Q: How does a binder grip a surface where acidic and basic side chains crowd together, with only scattered hydrophobic footholds? That is the problem posed by this site on ribosome-binding factor A from Pseudomonadota.

The target sequence is: MTRSRKSSSQGPTQRQLRVGEEIRHILATILSRGDYSHPLLEEASVIVTEVRISPDLKHAKVFITSLGGKKMEAVVKILNEASSQLRNSLGRALTIKYTPQLQFKADTTFEEAAKIATLLHSDHVAQDLKKK

The starting nanobody is: QVQLVESGGGLVQAGGSLRLSCAASGFDFEVWRMEWYRQAPGKEREGVALIRPAGHGTRYADSVKGRFTISRDNAKNTVYLQMNSLKPEDTAVYYCNVDVLDDDGEEYNYWGQGTQVTVSA

A model of the two together, with the target as the first chain:
């Protein structure tokens, strides 16, 4: 007898998927409101694209991007420096007892070509992050 | 142990279509983002498409938007790449990729062997 759940079943990993999505939503809200007083975070349009959470729910990798793609390394550094404060804010909203430790990472897999094409139409010298 | 096995590559004429498959085993497939990359001869490996778990969306490289579609079947532990309107510049070895996170917060990256796609004029 199959359950009423769809065939894309969440199985024994349903909690992991739910907590990951809950964290993504809460962090997106926290960052969009500018609750942290850092000029770069307020100026960058930081987007939380994905949260990967460990099976025991104690570690979360938070993937982010910014509009235009500039200053990603600086934004990631600032977010990681603020991870304790962000974790505290997350813990107040999260429904599980243990709030995972946060590590922020840039989500740059597919944005580089589009950013380069956009920048080539500006009067800027097109040499952004190529020196790396 | 984690295994990713790509299939479905081949030779196709420009304008044609292919469907790639990546069969996954050895990890909890449904909780992780799955990705396709490609590498043309003499070029760096580049991201093509990704699909997040639980219907949380997809993303595509600009060069393939509107032509390629990524999908997944959690019951078969398989991710797919439907490639339409193929161009000679799509010629590459296509790789499946996953990053998994363990209980210590460590990431482990896995690649398949790749499947060759060749698009002729």
């Amino acid at each position: 007898m199959t359950r009423s759940r769809k065939s894309s079943s969440q199985g024994p990993t349903q909690r992991q998927l739910r907590v990951g999505e809950e964290i993504r939503h809460i962090l997106a809200t926290i960052l969009s409101r500018g609750d942290y007083s850092h000029p770069l975070l307020e100026e960058a349009s930081v987007i939380v694209t994905e949260v990967r959470i460990s099976p025991d729910l104690k570690h979360a990798k938070v993937f982010i991007t910014s509009l235009g793609g500039k200053k990603m390394e600086a934004v990631v550094k600032i977010l990681n420096e603020a991870s304790s404060q962000l974790r505290n804010s997350l813990g107040r909203a999260l429904t599980i007892k243990y709030t995972p430790q946060l590590q922020f990472k840039a989500d740059t897999t597919f944005e580089e070509a589009a950013k380069i094409a956009t920048l080539l139409h500006s009067d800027h010298v097109a040499q952004d992050l190529k020196k790396k | 142990q984690v295994q990713l096995v790509e299939s479905g590559g081949g030779l196709v004429q420009a304008g044609g279509s292919l469907r790639l498959s990546c069969a996954a085993s050895g990890f909890d497939f449904e909780v992780w983002r799955m990705e396709w990359y490609r590498q043309a001869p003499g070029k760096e490996r580049e991201g093509v498409a990704l699909i997040r778990p639980a219907g949380h969306g997809t993303r595509y490289a600009d060069s393939v938007k509107g032509r390629f579609t990524i999908s997944r079947d959690n019951a078969k532990n398989t991710v797919y790449l439907q490639m339409n309107s193929l161009k000679p510049e799509d010629t590459a070895v296509y790789y499946c990729n996953v990053d998994v996170l363990d209980d210590d917060g460590e990431e482990y990256n896995y690649w398949g062997q790749g499947t060759q796609v060749t698009v002729s004029a």

A: It has to pair charges while fitting nonpolar groups between them. At the start, binder Arg33 forms salt bridges with target Glu50 and Asp107, binder Glu107 pairs with target Arg52 and Lys105, and binder Leu50 rests on target Phe110. Numbering runs sequentially along each chain, without an antibody scheme.

All structures and binding changes here come from computer prediction, not from the lab. Each step is compared with the baseline, the best design up to that point.

Q: Were the binder to carry A49L, how would it fare against the starting design?

A: Likely worse. Binder Ala49 is a framework residue that only grazes target Phe110, and with leucine no reliable pose emerges. The framework may lack room for the larger side chain. Alanine stays.

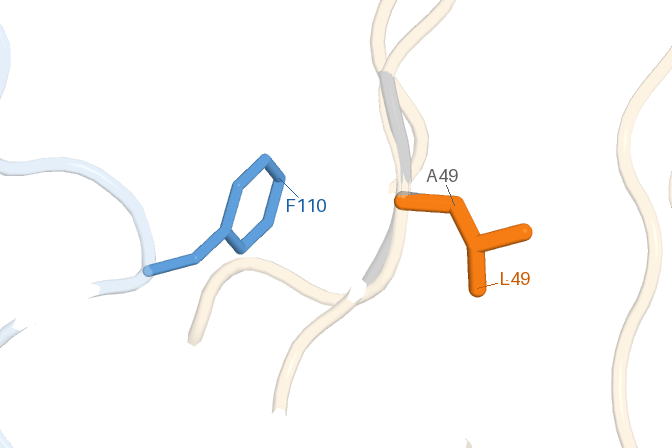
A49L laid onto the earlier pose near target Phe110, with the old side chain gray, the new one orange and target residues blue, as in all close-ups. Here and below, any dashes link polar atoms that lie close in one sampled model; the text goes by what most predictions agree on, which may be fewer bonds.

Q: I need a binder at least as good as the baseline. Does D103N with D104N clear that bar?

A: Yes, it is predicted to surpass it. In CDR3, binder Asp103 lies against target Pro55 and Asp56 and hydrogen-bonds to the Asp56 backbone, putting two negative charges close together. Asn103 keeps those contacts, drops the charge and adds a backbone hydrogen bond to target His59. Position 104 only brushes His59 either way.

Relief of repulsion is a plausible reason, though neither substitution is tried alone. Both enter the baseline.

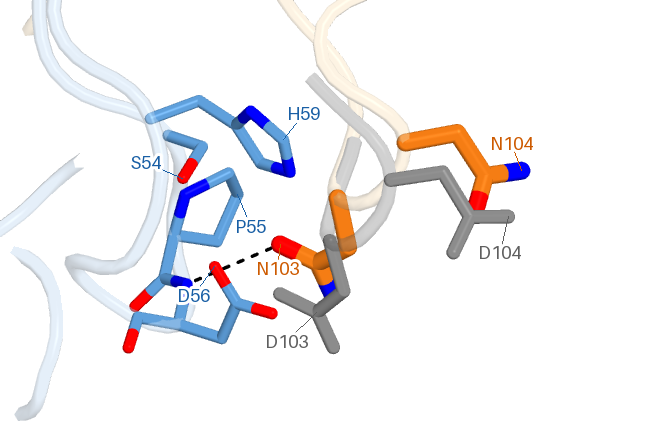
D103N and D104N with target Ser54, Pro55, Asp56 and His59.

Q: True or false: L101F would boost affinity.

A: False; predicted affinity falls sharply. Leu101, in the binder's CDR3, nestles against target Arg52, Ile53, Ser54 and Lys61. Phenylalanine leaves the complex without a dependable pose, suggesting that a rigid, flat ring cannot fill the space as branched leucine does.

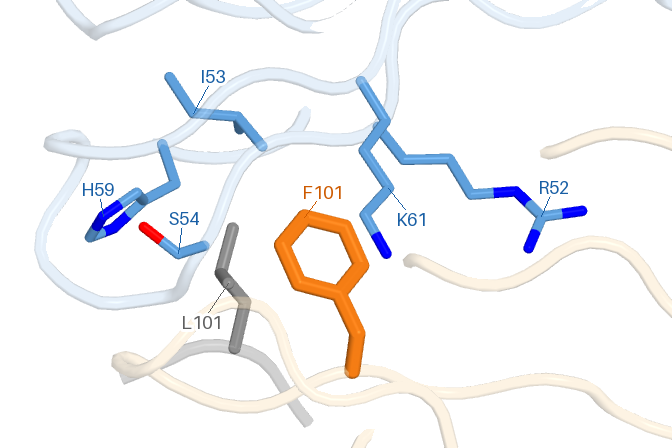
L101F among target Arg52, Ile53, Ser54, His59 and Lys61.

Q: True or false: the L101W variant binds less tightly than the baseline.

A: True, it is expected to bind far less tightly. Tryptophan brings a still larger ring to the same target patch, and its pose is also uncertain. Both results suggest that shape matters here more than added hydrophobic surface. The binder keeps Leu101.

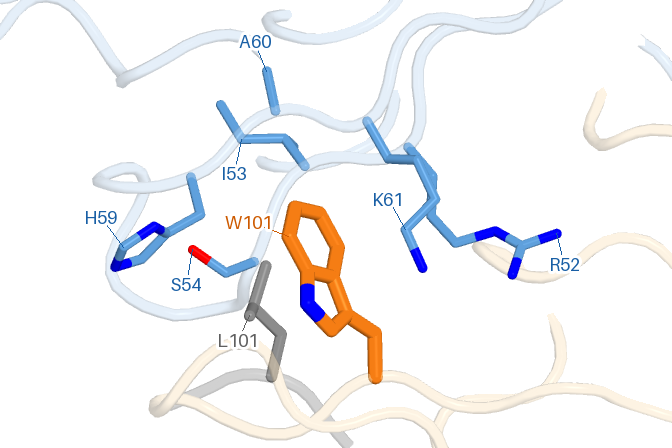
L101W among target Arg52, Ile53, Ser54, His59, Ala60 and Lys61.

Q: How would the binder fare with P53L and N103L together?

A: Likely much worse. Binder Pro53, in CDR2, sits against target Leu17, while binder Asn103 holds the target's Pro55–Asp56 loop. The variant has no trustworthy pose. Replacing proline could loosen CDR2, and a leucine side chain cannot hydrogen-bond, but the two effects cannot be separated. Neither substitution is kept.

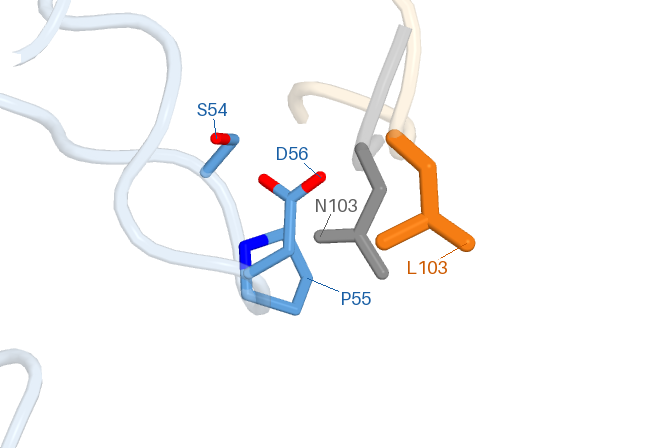
N103L beside target Ser54, Pro55 and Asp56.

Q: Does V31D at least match the baseline?

A: No, it is predicted to fall far short. Val31, in the binder's CDR1, leans on helical residues Thr13, Gln16 and Leu17 of the target. With aspartate, no convincing pose appears. Pressing a carboxylate against this partly nonpolar patch probably costs hydration without supplying a charge partner. Valine stays.

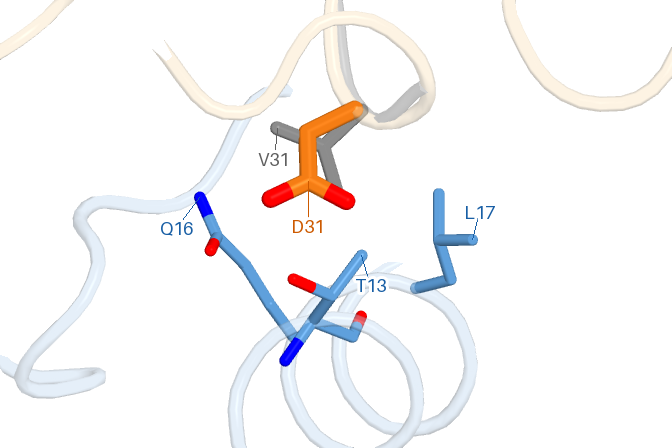
V31D laid onto the earlier pose beside target Thr13, Gln16 and Leu17.

Q: True or false: N103H would raise affinity.

A: False; modelled affinity goes down. Binder Asn103 hydrogen-bonds to the backbone of target Asp56 and uses its own backbone to bond to target His59. Histidine can also form hydrogen bonds, but its ring may not suit that geometry. The pose is too uncertain to tell.

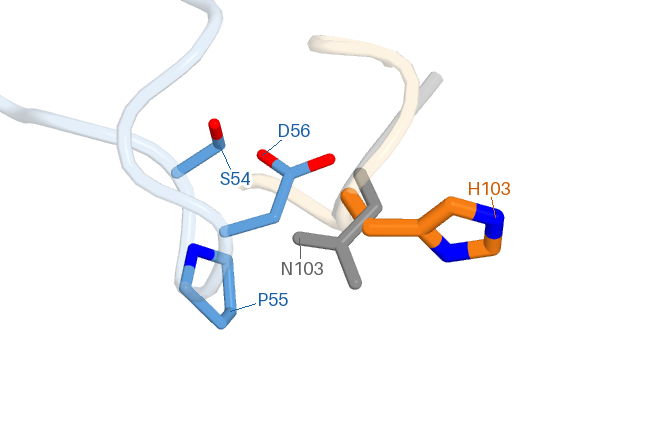
N103H beside target Ser54, Pro55 and Asp56.

Q: True or false: N103R binds less tightly than the baseline.

A: True, according to the prediction. Although target Asp56 offers an opposite charge, binder Arg103 only skims it, along with target Ser54, Pro55 and His59, and the asparagine's hydrogen bonds disappear.

The pose shifts. Binder Glu35 and Glu107 gain salt bridges to target Arg52 and Lys61 respectively, while hydrogen bonds from binder His56 to target Glu21 and from the binder's Gly105 backbone to target Lys61 are lost. The new charge pairs apparently do not repay the lost fit.

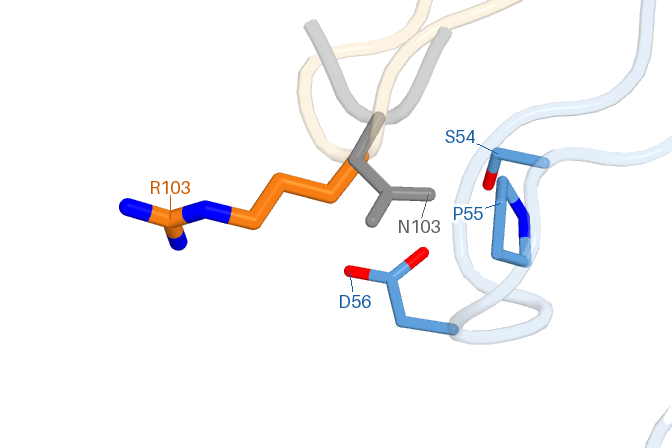
N103R beside target Ser54, Pro55 and Asp56.

Q: What if the binder carries N103T?

A: It likely fares much worse. Threonine is small and polar, yet no reliable pose replaces asparagine's hold on the target loop. Taken with histidine and arginine, this suggests that polarity is not enough, and that the amide's reach and shape matter. Asn103 stays.

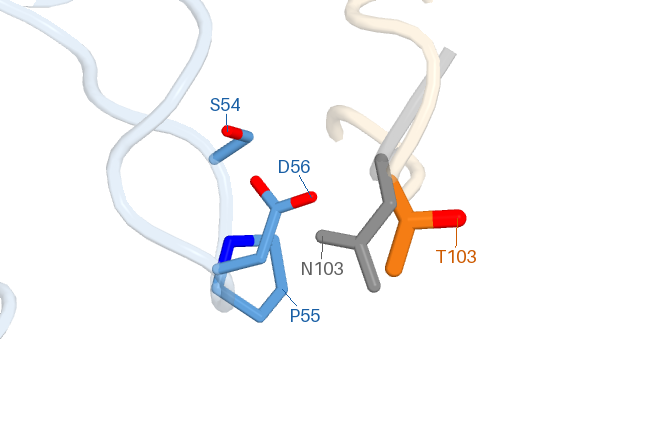
N103T laid onto the earlier pose beside target Ser54, Pro55 and Asp56.

Q: Is D99E at least as good as the baseline?

A: Yes, and it is predicted to be better. In the current baseline, Asp99 of the binder's CDR3 scarcely reaches target Arg52, although they pair in the starting design. Glutamate lies against that arginine and forms a salt bridge, presumably because its extra methylene carries the same charge farther. The pose shifts, and binder Leu101 also meets target His59. D99E joins the baseline.

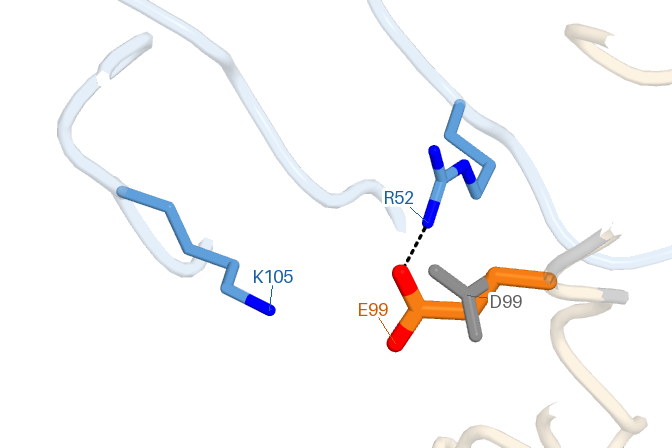
D99E with target Arg52 and Lys105, the old binder laid onto the new pose.

Q: True or false: V31Q with N104G would boost affinity.

A: False; computed affinity drops steeply. Binder Val31 sits on target Thr13, Gln16 and Leu17, whereas binder Asn104 only brushes target His59. The variant yields no dependable pose. A polar residue at 31 may be unwelcome, as with aspartate, but glycine could also loosen CDR3, so the cause stays open. Both are dropped.

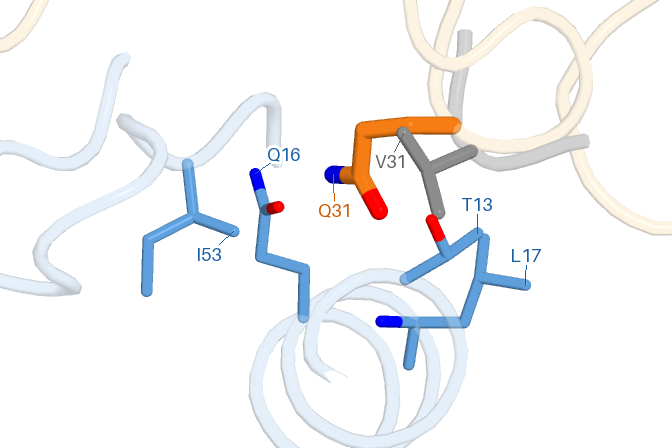
V31Q near target Thr13, Gln16, Leu17 and Ile53.

Q: True or false: A54G binds less tightly than the baseline.

A: False; it is predicted to bind more tightly. Binder position 54, in CDR2, makes only glancing contact with target Leu17 as either alanine or glycine, so the contacts do not explain the gain. The pose shifts, and glycine's backbone freedom may let the loop settle more comfortably. A54G is carried forward.

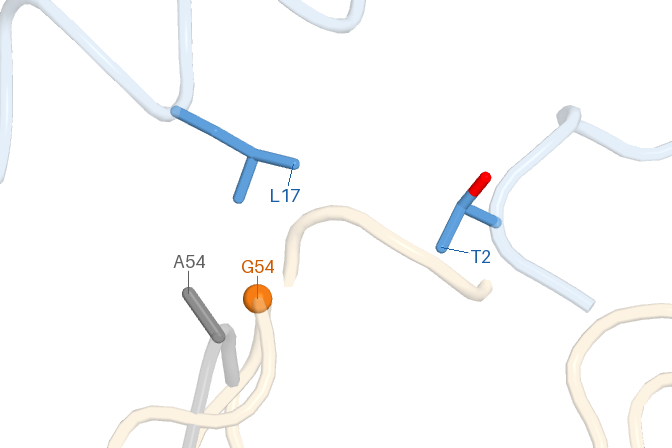
A54G with target Thr2 and Leu17.

Q: How would Y108H compare with the baseline?

A: Likely on par. Neither tyrosine nor histidine at this CDR3 position makes a lasting contact with the target. Neighboring binder Glu107 gains a salt bridge to target Arg52, with no clear overall benefit. Tyr108 stays.

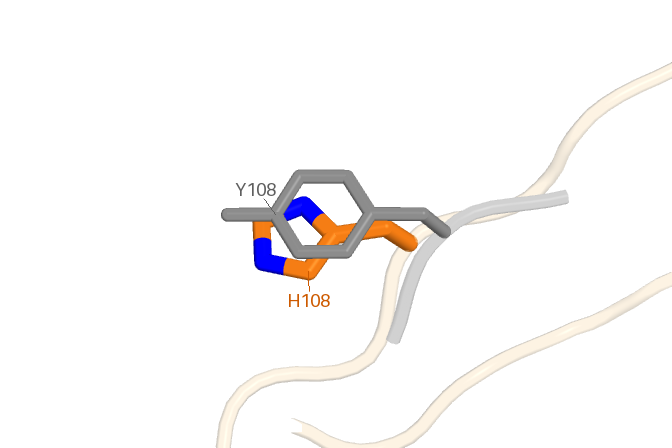
Y108H, with no target residue close enough to be drawn.

Q: Does P53L with G105S meet the baseline's standard?

A: No, it is expected to fall far below it. Binder position 53 leaves target Leu17 for Glu50. In CDR3, the backbone hydrogen bond from binder Gly105 to target Lys61 gives way to serine resting on target His59.

In the shifted pose, binder Glu30 gains contacts with target Gln14 and Leu17, and binder Arg52 pairs with target Asp107. However, binder Arg33 loses its bonds to target Asp107 and Thr109, and binder Leu50 leaves Thr109. Both variants containing P53L fare poorly, but neither isolates it. Pro53 and Gly105 stay.

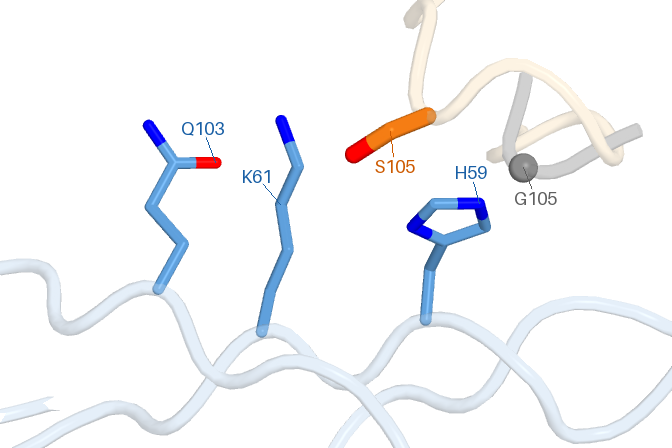
G105S near target His59, Lys61 and Gln103.

Q: True or false: D28V would increase affinity.

A: True, predicted affinity goes up. Asp28, in the binder's CDR1, hydrogen-bonds to target Thr13, while valine merely grazes it. Losing a bond does not explain an improvement. Shedding a charge at the interface's edge might help, but that is conjecture. D28V enters the baseline.

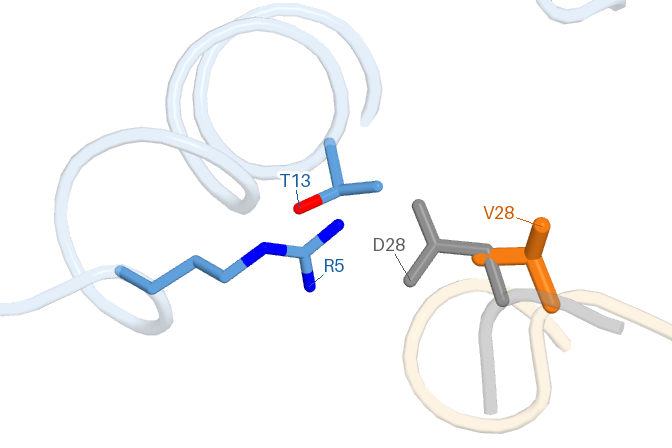
D28V with target Arg5 and Thr13.

Q: True or false: V48I with N104T binds less tightly than the baseline.

A: True, the modelled binding is weaker. Before and after, binder framework position 48 only skims target Phe110, and binder position 104 only skims target His59.

The pose moves, however. Binder Glu35 loses its hydrogen bond to target Thr109. Binder Arg52 trades its salt bridge with target Glu21 for one with Asp107, also escaping the like charge of target Arg24. That rearrangement may account for the decline, but it cannot be assigned to either substitution. Neither is kept.

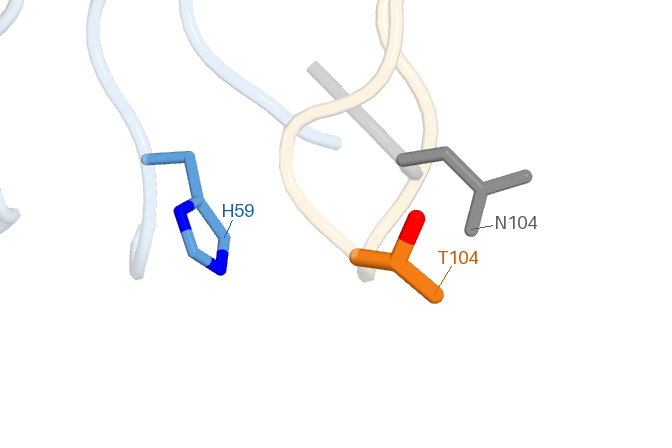
N104T beside target His59.

Q: Were the binder to carry A49I, how would it fare?

A: Likely much worse. Like alanine, isoleucine hardly reaches target Phe110, but the pose shifts. Binder Glu30 gains a hydrogen bond to target Thr13, while binder Arg33, Glu35 and Arg52 lose their bonds to target Asp107, Thr109 and Glu21 respectively. As with leucine, extra framework bulk may disturb the binding face. Ala49 stays.

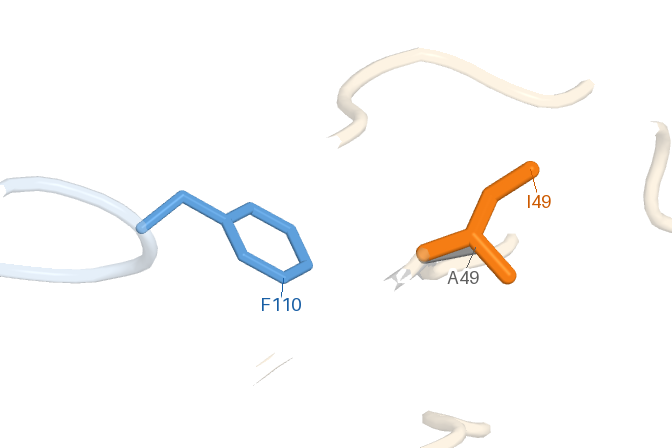
A49I near target Phe110, the old binder laid onto the new pose.

Q: Which design comes out best overall?

A: The one combining D28V, A54G, D99E, D103N and D104N. It is predicted to bind far better than the start, and its modelled interface is confident.

Its sequence is: QVQLVESGGGLVQAGGSLRLSCAASGFVFEVWRMEWYRQAPGKEREGVALIRPGGHGTRYADSVKGRFTISRDNAKNTVYLQMNSLKPEDTAVYYCNVEVLDNNGEEYNYWGQGTQVTVSA

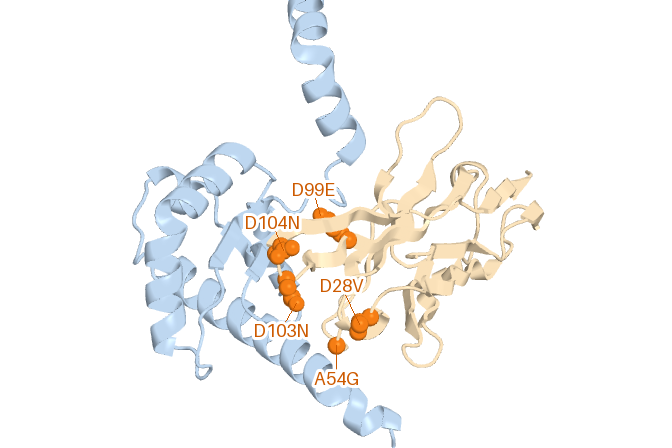
The whole final complex, with the target pale blue, the binder pale orange and the side chains that differ from the start as orange spheres.

Q: What does this target want from a binder?

A: The predictions favor charges placed within reach of their partners. Binder Glu99 and Glu107 engage target Arg52, with Glu107 also pairing with Lys105. Binder Arg33, Arg52 and Arg59 between them answer target Glu21, Glu50 and Asp107.

They also favor compact nonpolar side chains on the footholds: binder Val31 and Pro53 on target Leu17, binder Leu50 on target Thr109 and Phe110, and binder Leu101 across the target's Arg52–Ser54 stretch, His59 and Lys61. The target's Pro55–Asp56 loop is best met by a neutral amide at binder 103, with binder Gly105 bonding through its backbone to target Lys61 nearby. Glycine at binder 54 and valine at 28 are favored for less certain reasons.

The predictions argue against aromatic rings at binder 101, aspartate at 31, larger side chains at framework position 49, and histidine, arginine or threonine at 103. They also warn against counting on a new salt bridge when it comes at the expense of existing contacts.